# Nanobody interface with the copper chaperone PCu(A)C

The target is PCu(A)C, a copper chaperone from Gemmatimonadota. The sequence used here may be a single domain of the protein.

Target sequence: MAFLLAVAALPLGAQAPAVTAVTAVTARDAFTFETPAGRKVTAVFAILENRGPAPRAVVGGATAVADTLELHEMKRGGGMMQMSPVPSIDIPAGGAVALRPGGLHLMLFGVRQPLVAGDTITVTLTLDDGTRLPIAAEVRKRQGMMR

The site spans several strands and their adjoining loops, and mixes aromatic, methionine and charged side chains. The binder is a 126-residue nanobody (VHH).

Starting nanobody: EVQLVESGGGLVQPGGSLRLSCAASGRISDFNVMAWYRQAPGKGRELVAGISFFDFTGYADSVKGRFTISRDNAKNTLYLQMNSLRPEDTAVYYCAAISGDNYPFDVSKPSSLDYWGQGTLVTVSS

In silico complex, binder last:
């Protein structure tokens, strides 16, 4: 009585409704900086664009190259330099948000091996509607010592 | 064991300029933040300027437009260019840093800094 049968009906009927094939949110100009041996923390920058009619938000993410990814903001003002986590990053409907060193960015903690300039790493963001956005980030050399 | 050593302080007339240097024994590219603080006589230690690992800079409102923080990773040195100096800029200036492992941080709180120099005196005589 191998081919029962039966079972085939259950799995298909229970699929999640929100597994979308097409996301209106995309990323461009994504990069990170190379890390020397021993440094376990870095950041990822990009421009996130939302072509859709509804606002979206990044609510988390992960990468194979680090233990955790957090959403962070660097602020200036009365406090000078304050870096702290944020619960989400909003992407306006029909608009964009820049992730940059002086503002919102993705922090990677527990980087498992040195990131080498010229390589590409993948970071996968999770949006508020459950969709996943893979980002290919170029590893760049740090500037500031050559000029 | 990280050591920070400031130099370049001295006596200067109002409106004058000075450049402070901070030499480090460890690689300054390994710090999350380097910063300049100052302490005037009888006052608490206050933040003057900071520079992050990503070269993002921030300044106290009282020095914005007059002071410029910079660093040279190859020379392992942090700088503070001070222009248009005023008598209220008179203080001992300290170089400080936050370890690369230390997150989150808030440079407005001196307790957030892991390493400190011994200070260099700047006197702006009126």

All structures and binding effects described here are computed, not measured. Residues are numbered sequentially along each chain, not by an antibody scheme. Each variant is made from, and compared with, the reference: the best design up to that point.

## CDR1 and the Arg39 loop

The first variant carries Asn32Asp in CDR1, where the asparagine hydrogen-bonds to target Arg39. Predicted affinity rises, and this becomes the reference. Asp32 forms a salt bridge with the same arginine, so the gain probably comes from adding a complementary charge with little change in shape.

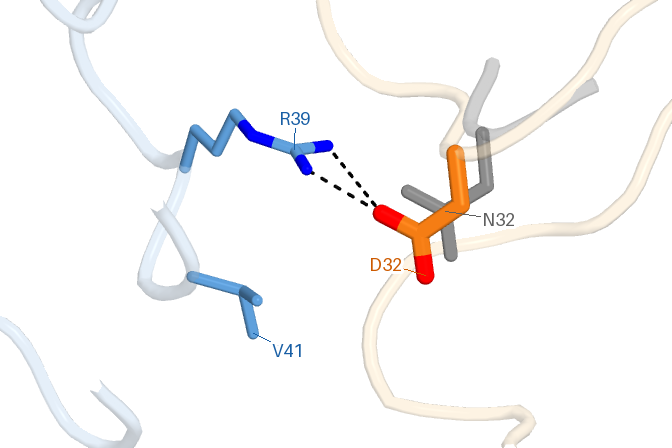
Asn32Asp with target Arg39 and Val41, showing the old side chain in gray, the new one in orange and target residues in blue. In every panel, a dashed line is a polar contact in that particular model; the text counts only contacts that most of the models share.

## CDR3, CDR2 and the target strands

Pro104Arg replaces a CDR3 proline that rests against target Ser84. Predicted affinity is about the same, and the reference stays. The arginine lies against target Pro85, apparently trading one modest contact for another.

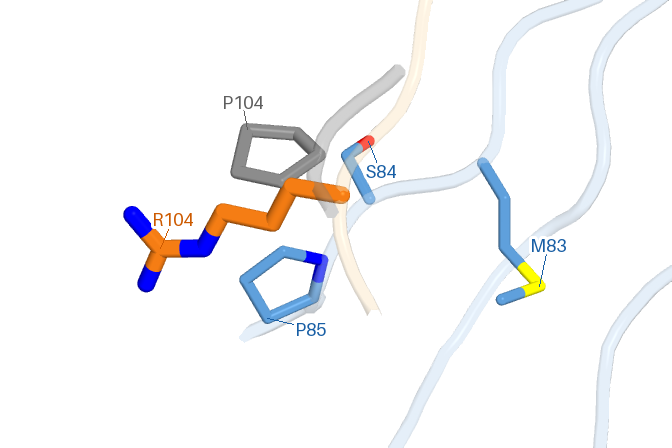
Pro104Arg with target Met83, Ser84 and Pro85.

The next variant combines Pro104Arg with Gly58Asp in CDR2. The proline contacts target Ser84, while the glycine only grazes Met81. The predicted effect is positive, and both mutations enter the reference. Asp58 forms a salt bridge with target Arg76 and contacts Met80 and Met81. Arg104 now pairs with target Glu70 as well as touching Pro85, although binder Asp32 loses its salt bridge. The new charge pairs may explain the gain, but neither mutation can be credited with it alone.

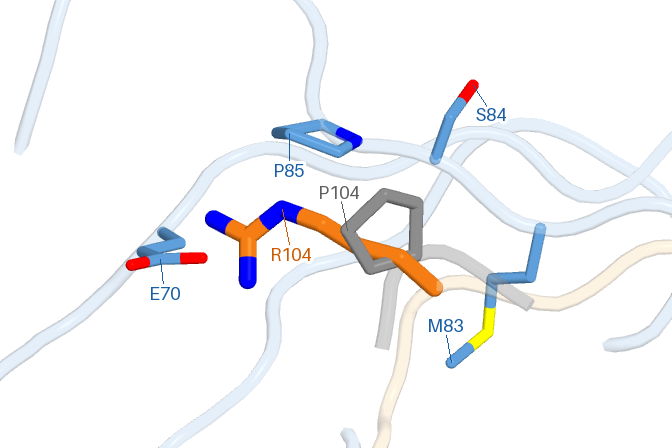
Pro104Arg with target Glu70, Met83, Ser84 and Pro85.

Tyr59Val and Arg104Leu come together. Tyr59 in CDR2 brushes target Arg76 and Met80, and Arg104 engages target Glu70 and Pro85. This variant is predicted to bind worse and is dropped. Val59 has no stable contact, and Leu104 only skims target Met83 through Pro85. Losing the Glu70 salt bridge is a plausible cause, though Tyr59Val may contribute.

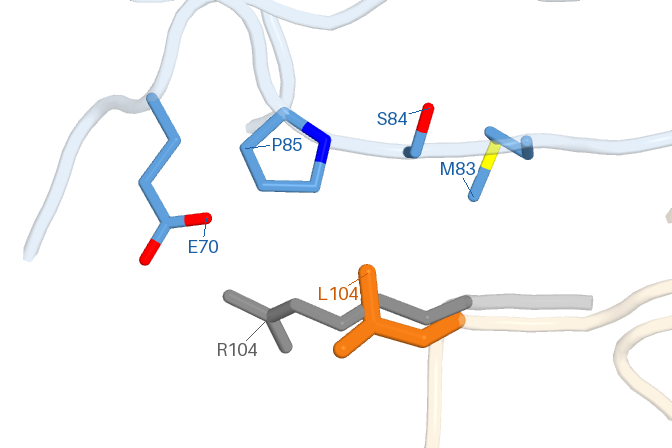
Arg104Leu with target Glu70, Met83, Ser84 and Pro85.

Tyr103Arg changes a CDR3 tyrosine that sits on target Val41, Met83, Met107 and Phe109. Predicted affinity rises, making this the reference. Arg103 lies along target Glu70, His72 and Phe109, and takes over the Glu70 salt bridge from binder Arg104. Elsewhere, Asp32 regains its bridge to target Arg39, and binder Asp101 meets target Val41. Arginine probably suits this spot because its long chain can rest against rings while its tip reaches the acid.

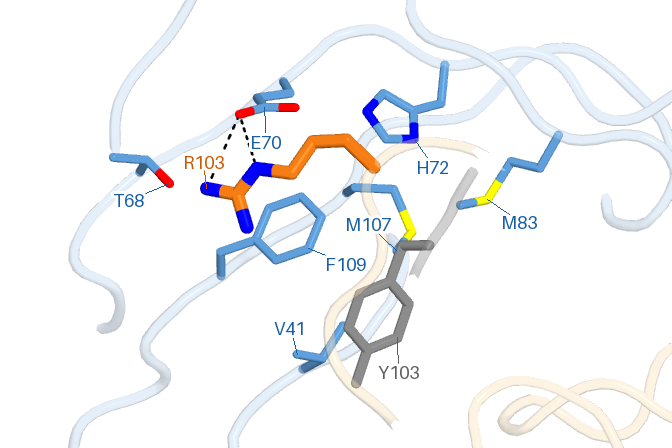
Tyr103Arg with target Val41, Glu70, His72, Met83, Met107 and Phe109.

Ser52Ile alters a CDR2 serine that is in only faint contact with target Met81. Predicted affinity falls sharply, so the serine stays. Ile52 presses on target Met74 and Met81, the binder shifts, and CDR1 loses hydrogen bonds to target Ala37 and Arg39. The bulky, branched side chain seems to make room for itself at the expense of the wider interface.

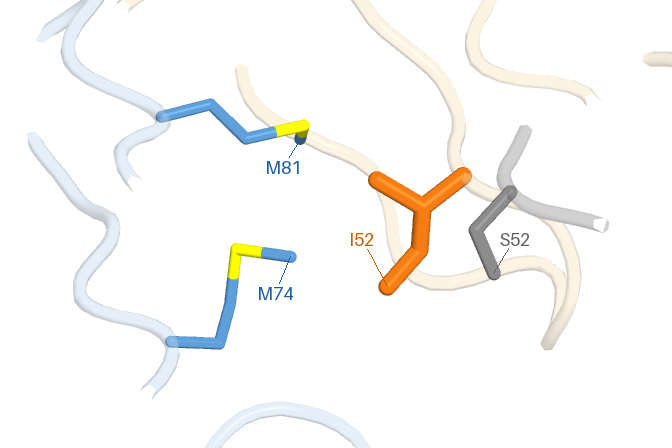
Ser52Ile with target Met74 and Met81.

## Around Arg39, Glu70 and Arg142

Asp32Asn and Arg103Tyr are made together. Asp32 pairs with target Arg39, while Arg103 pairs with target Glu70 and contacts His72 and Phe109. The predicted effect is strongly negative, and neither is kept. Asn32 returns to a hydrogen bond and Tyr103 to its earlier hydrophobic patch. The likely cost is the loss of both salt bridges, consistent with the single mutations at these positions.

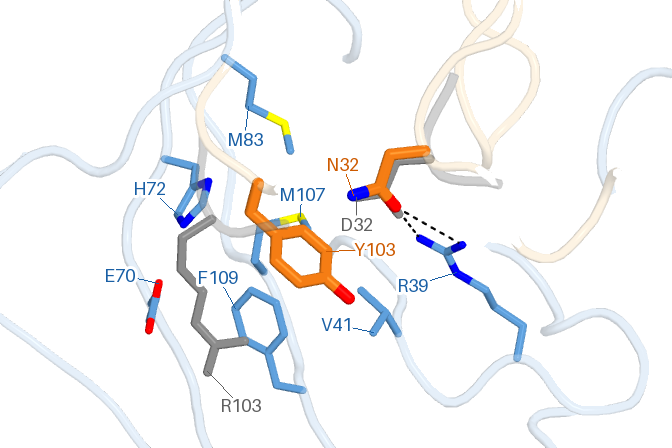
Arg103Tyr and Asp32Asn with target Arg39, Val41, Glu70, His72, Met83, Met107 and Phe109.

Asp55Lys reverses the charge of a CDR2 residue at the fringe of target Arg142 and Gln143. The variant is predicted to bind worse, leaving the reference unchanged. Lys55 reaches target Phe33, while binder Asp101 loses touch with target Val41. A positive charge near target Arg142 may be unfavorable.

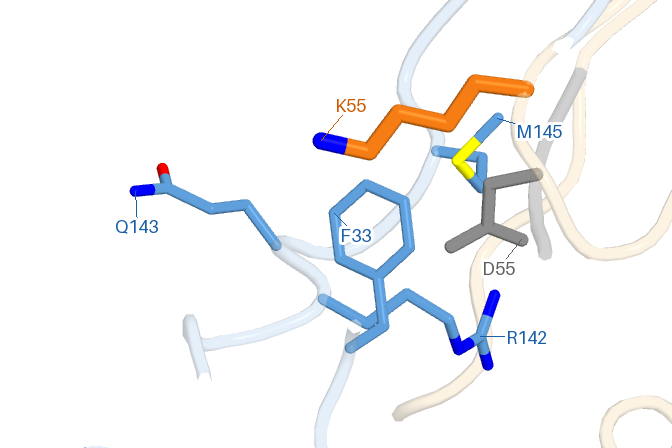
Asp55Lys with target Phe33, Arg142, Gln143 and Met145.

Another variant joins Asp58Gly to Arg104Asp. In the current reference, Asp58 rests on target Met81, and Arg104 on target Ser84 and Pro85. Predicted affinity falls, and the pair is discarded. Gly58 makes little contact, whereas Asp104 keeps the arginine's neighbors. Either lost packing at position 58 or repulsion between Asp104 and target Glu70 could be responsible, and this variant alone cannot separate them.

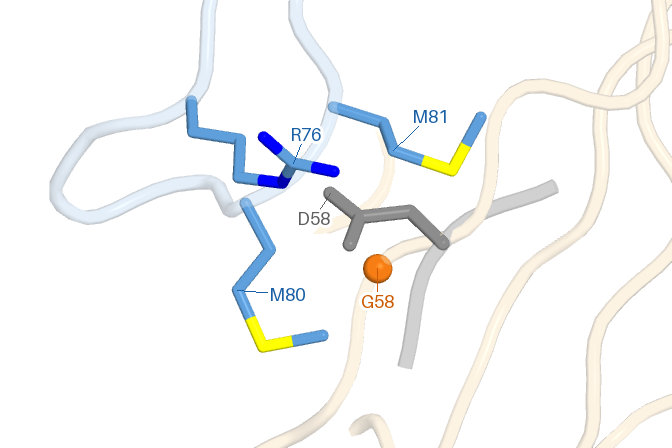
Asp58Gly with target Arg76, Met80 and Met81.

Arg103Trp puts a large aromatic in place of the arginine that contacts target Glu70, His72 and Phe109. It is predicted to bind far worse, so Arg103 remains. Of those partners, tryptophan keeps only Phe109. As with tyrosine, a ring apparently cannot make up for the missing charge pair.

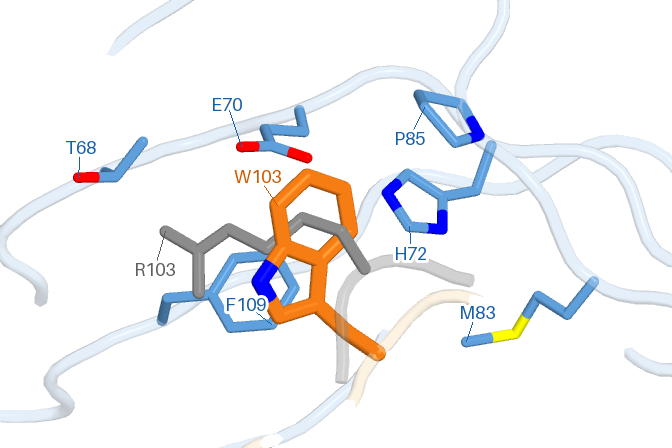
Arg103Trp with target Thr68, Glu70, His72, Met83, Pro85 and Phe109.

## The methionine-rich segment and the aromatic patch

Asp106Leu replaces a CDR3 aspartate that lies against target Gln82 and hydrogen-bonds to it. The predicted effect is negative, and the mutation is not retained. Leu106 touches target Gly77 and Gln82, but its side chain cannot hydrogen-bond, which probably accounts for part of the drop. Binder Arg27 and Arg103 also lose contacts with target Ala37 and His72, respectively.

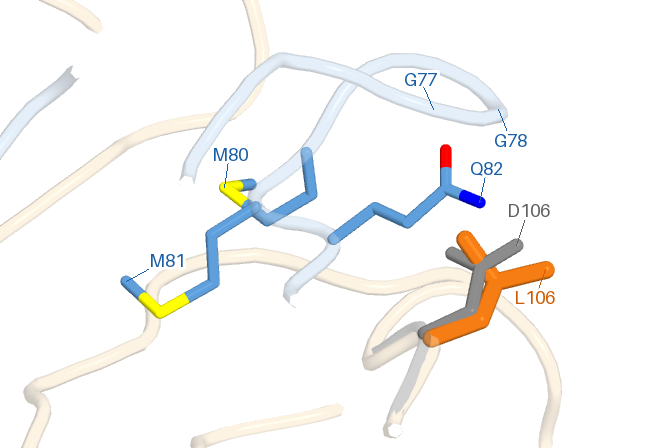
Asp106Leu with target Gly77, Gly78, Met80, Met81 and Gln82.

Asp58Asn removes the charge from the CDR2 residue resting on target Met81. Predicted affinity holds roughly level, and the reference stands. Asn58 keeps that contact and hydrogen-bonds to the backbone of target Gly79 and Met80. The charge therefore seems dispensable, and the added bonds bring no evident benefit.

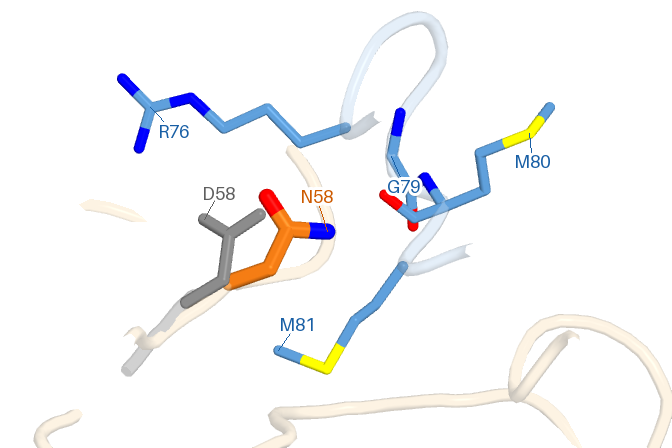
Asp58Asn with target Arg76, Gly79, Met80 and Met81.

Ser52Asp is paired with Arg104Met. Ser52 scarcely reaches target Met81, and Arg104 contacts target Ser84 and Pro85. The predicted effect is about neutral, so neither is adopted. Asp52 meets target Met74 and Met104 keeps target Ser84, while binder Ser29 and Phe31 lose backbone hydrogen bonds to target Arg39. Unless the mutations offset each other, position 104 seems not to need a positive charge once Arg103 pairs with target Glu70.

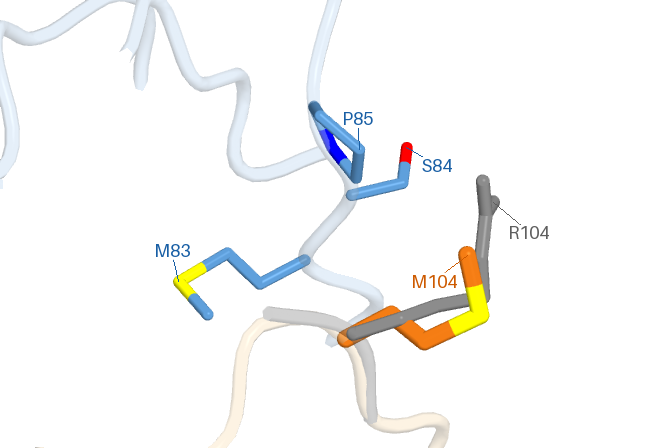
Arg104Met with target Met83, Ser84 and Pro85.

Phe54Arg changes a CDR2 ring nestled against target Phe33, Ala43 and Phe45. Predicted affinity falls steeply, and Phe54 is kept. Arg54 touches target Phe33 and Pro101 but gives up Ala43 and Phe45, and CDR1 loses backbone hydrogen bonds to target Arg39. This nonpolar patch likely accommodates a phenyl ring much better than a charged group.

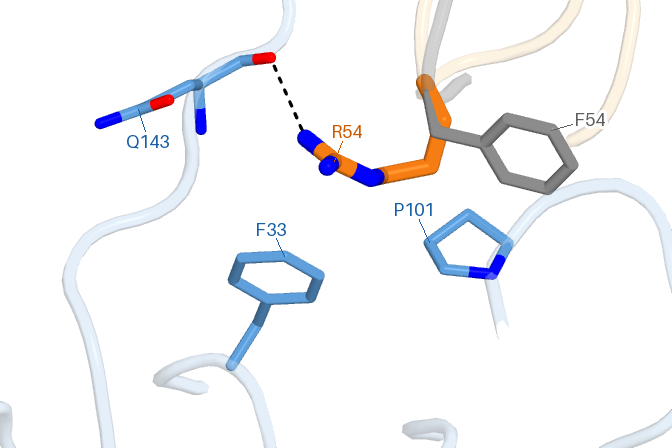
Phe54Arg with target Phe33, Pro101 and Gln143, with the old binder laid onto the new pose.

Asp58Gly, now on its own, removes the side chain that contacts target Met81. The variant is predicted to bind about as well as the reference, which stays in place. Gly58 only brushes target Arg76, Met80 and Met81, and the backbone of binder Thr57 gains a possibly compensating hydrogen bond to target Arg76. This points to Arg104Asp as the likely cause of the earlier drop when the two were combined.

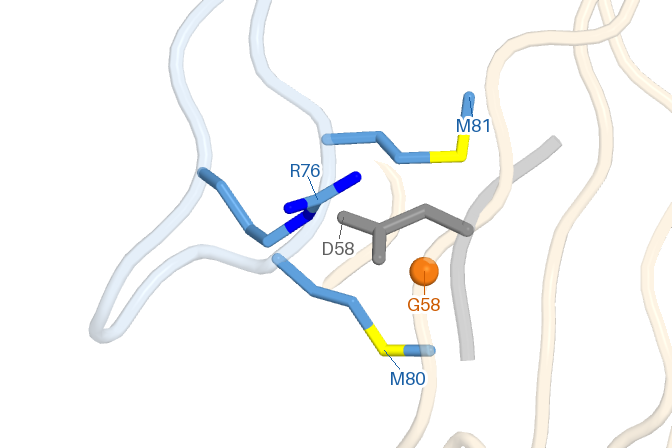
Asp58Gly with target Arg76, Met80 and Met81.

## The whole interface

The best design carries Asn32Asp, Gly58Asp, Tyr103Arg and Pro104Arg. It is predicted to bind far better than the starting nanobody, with moderate confidence in the modelled interface.

Final nanobody: EVQLVESGGGLVQPGGSLRLSCAASGRISDFDVMAWYRQAPGKGRELVAGISFFDFTDYADSVKGRFTISRDNAKNTLYLQMNSLRPEDTAVYYCAAISGDNRRFDVSKPSSLDYWGQGTLVTVSS

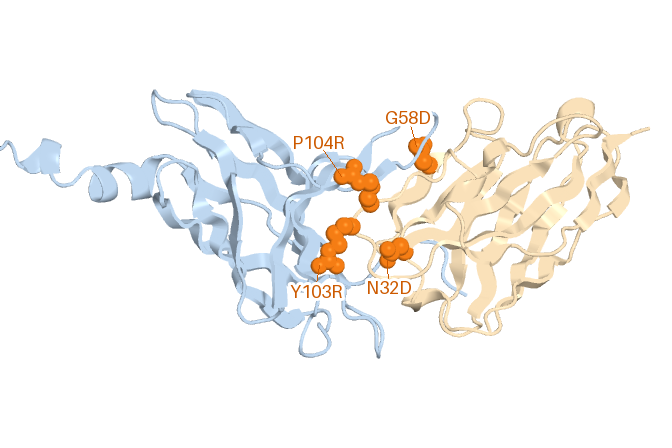
The final complex, with the target in pale blue, the binder in pale orange and side chains that differ from the start as orange spheres.

The predictions favor a binder that combines matched charges with nonpolar packing: an acid at position 32 for target Arg39, arginine at 103 for target Glu70, and phenylalanine at 54 for target Phe33, Ala43 and Phe45. Aspartate at 106, hydrogen-bonded to target Gln82, is preferred over leucine. Binder Phe105 and Val107 also pair backbone to backbone with target Met83 and Met81, though no variant tests them.

Binder position 58 accepts aspartate, asparagine or glycine, and 104 appears to allow some variety, though probably not an acid. The predictions disfavor tyrosine or tryptophan at 103, arginine at 54, lysine at 55 and a bulky, branched side chain such as isoleucine at 52.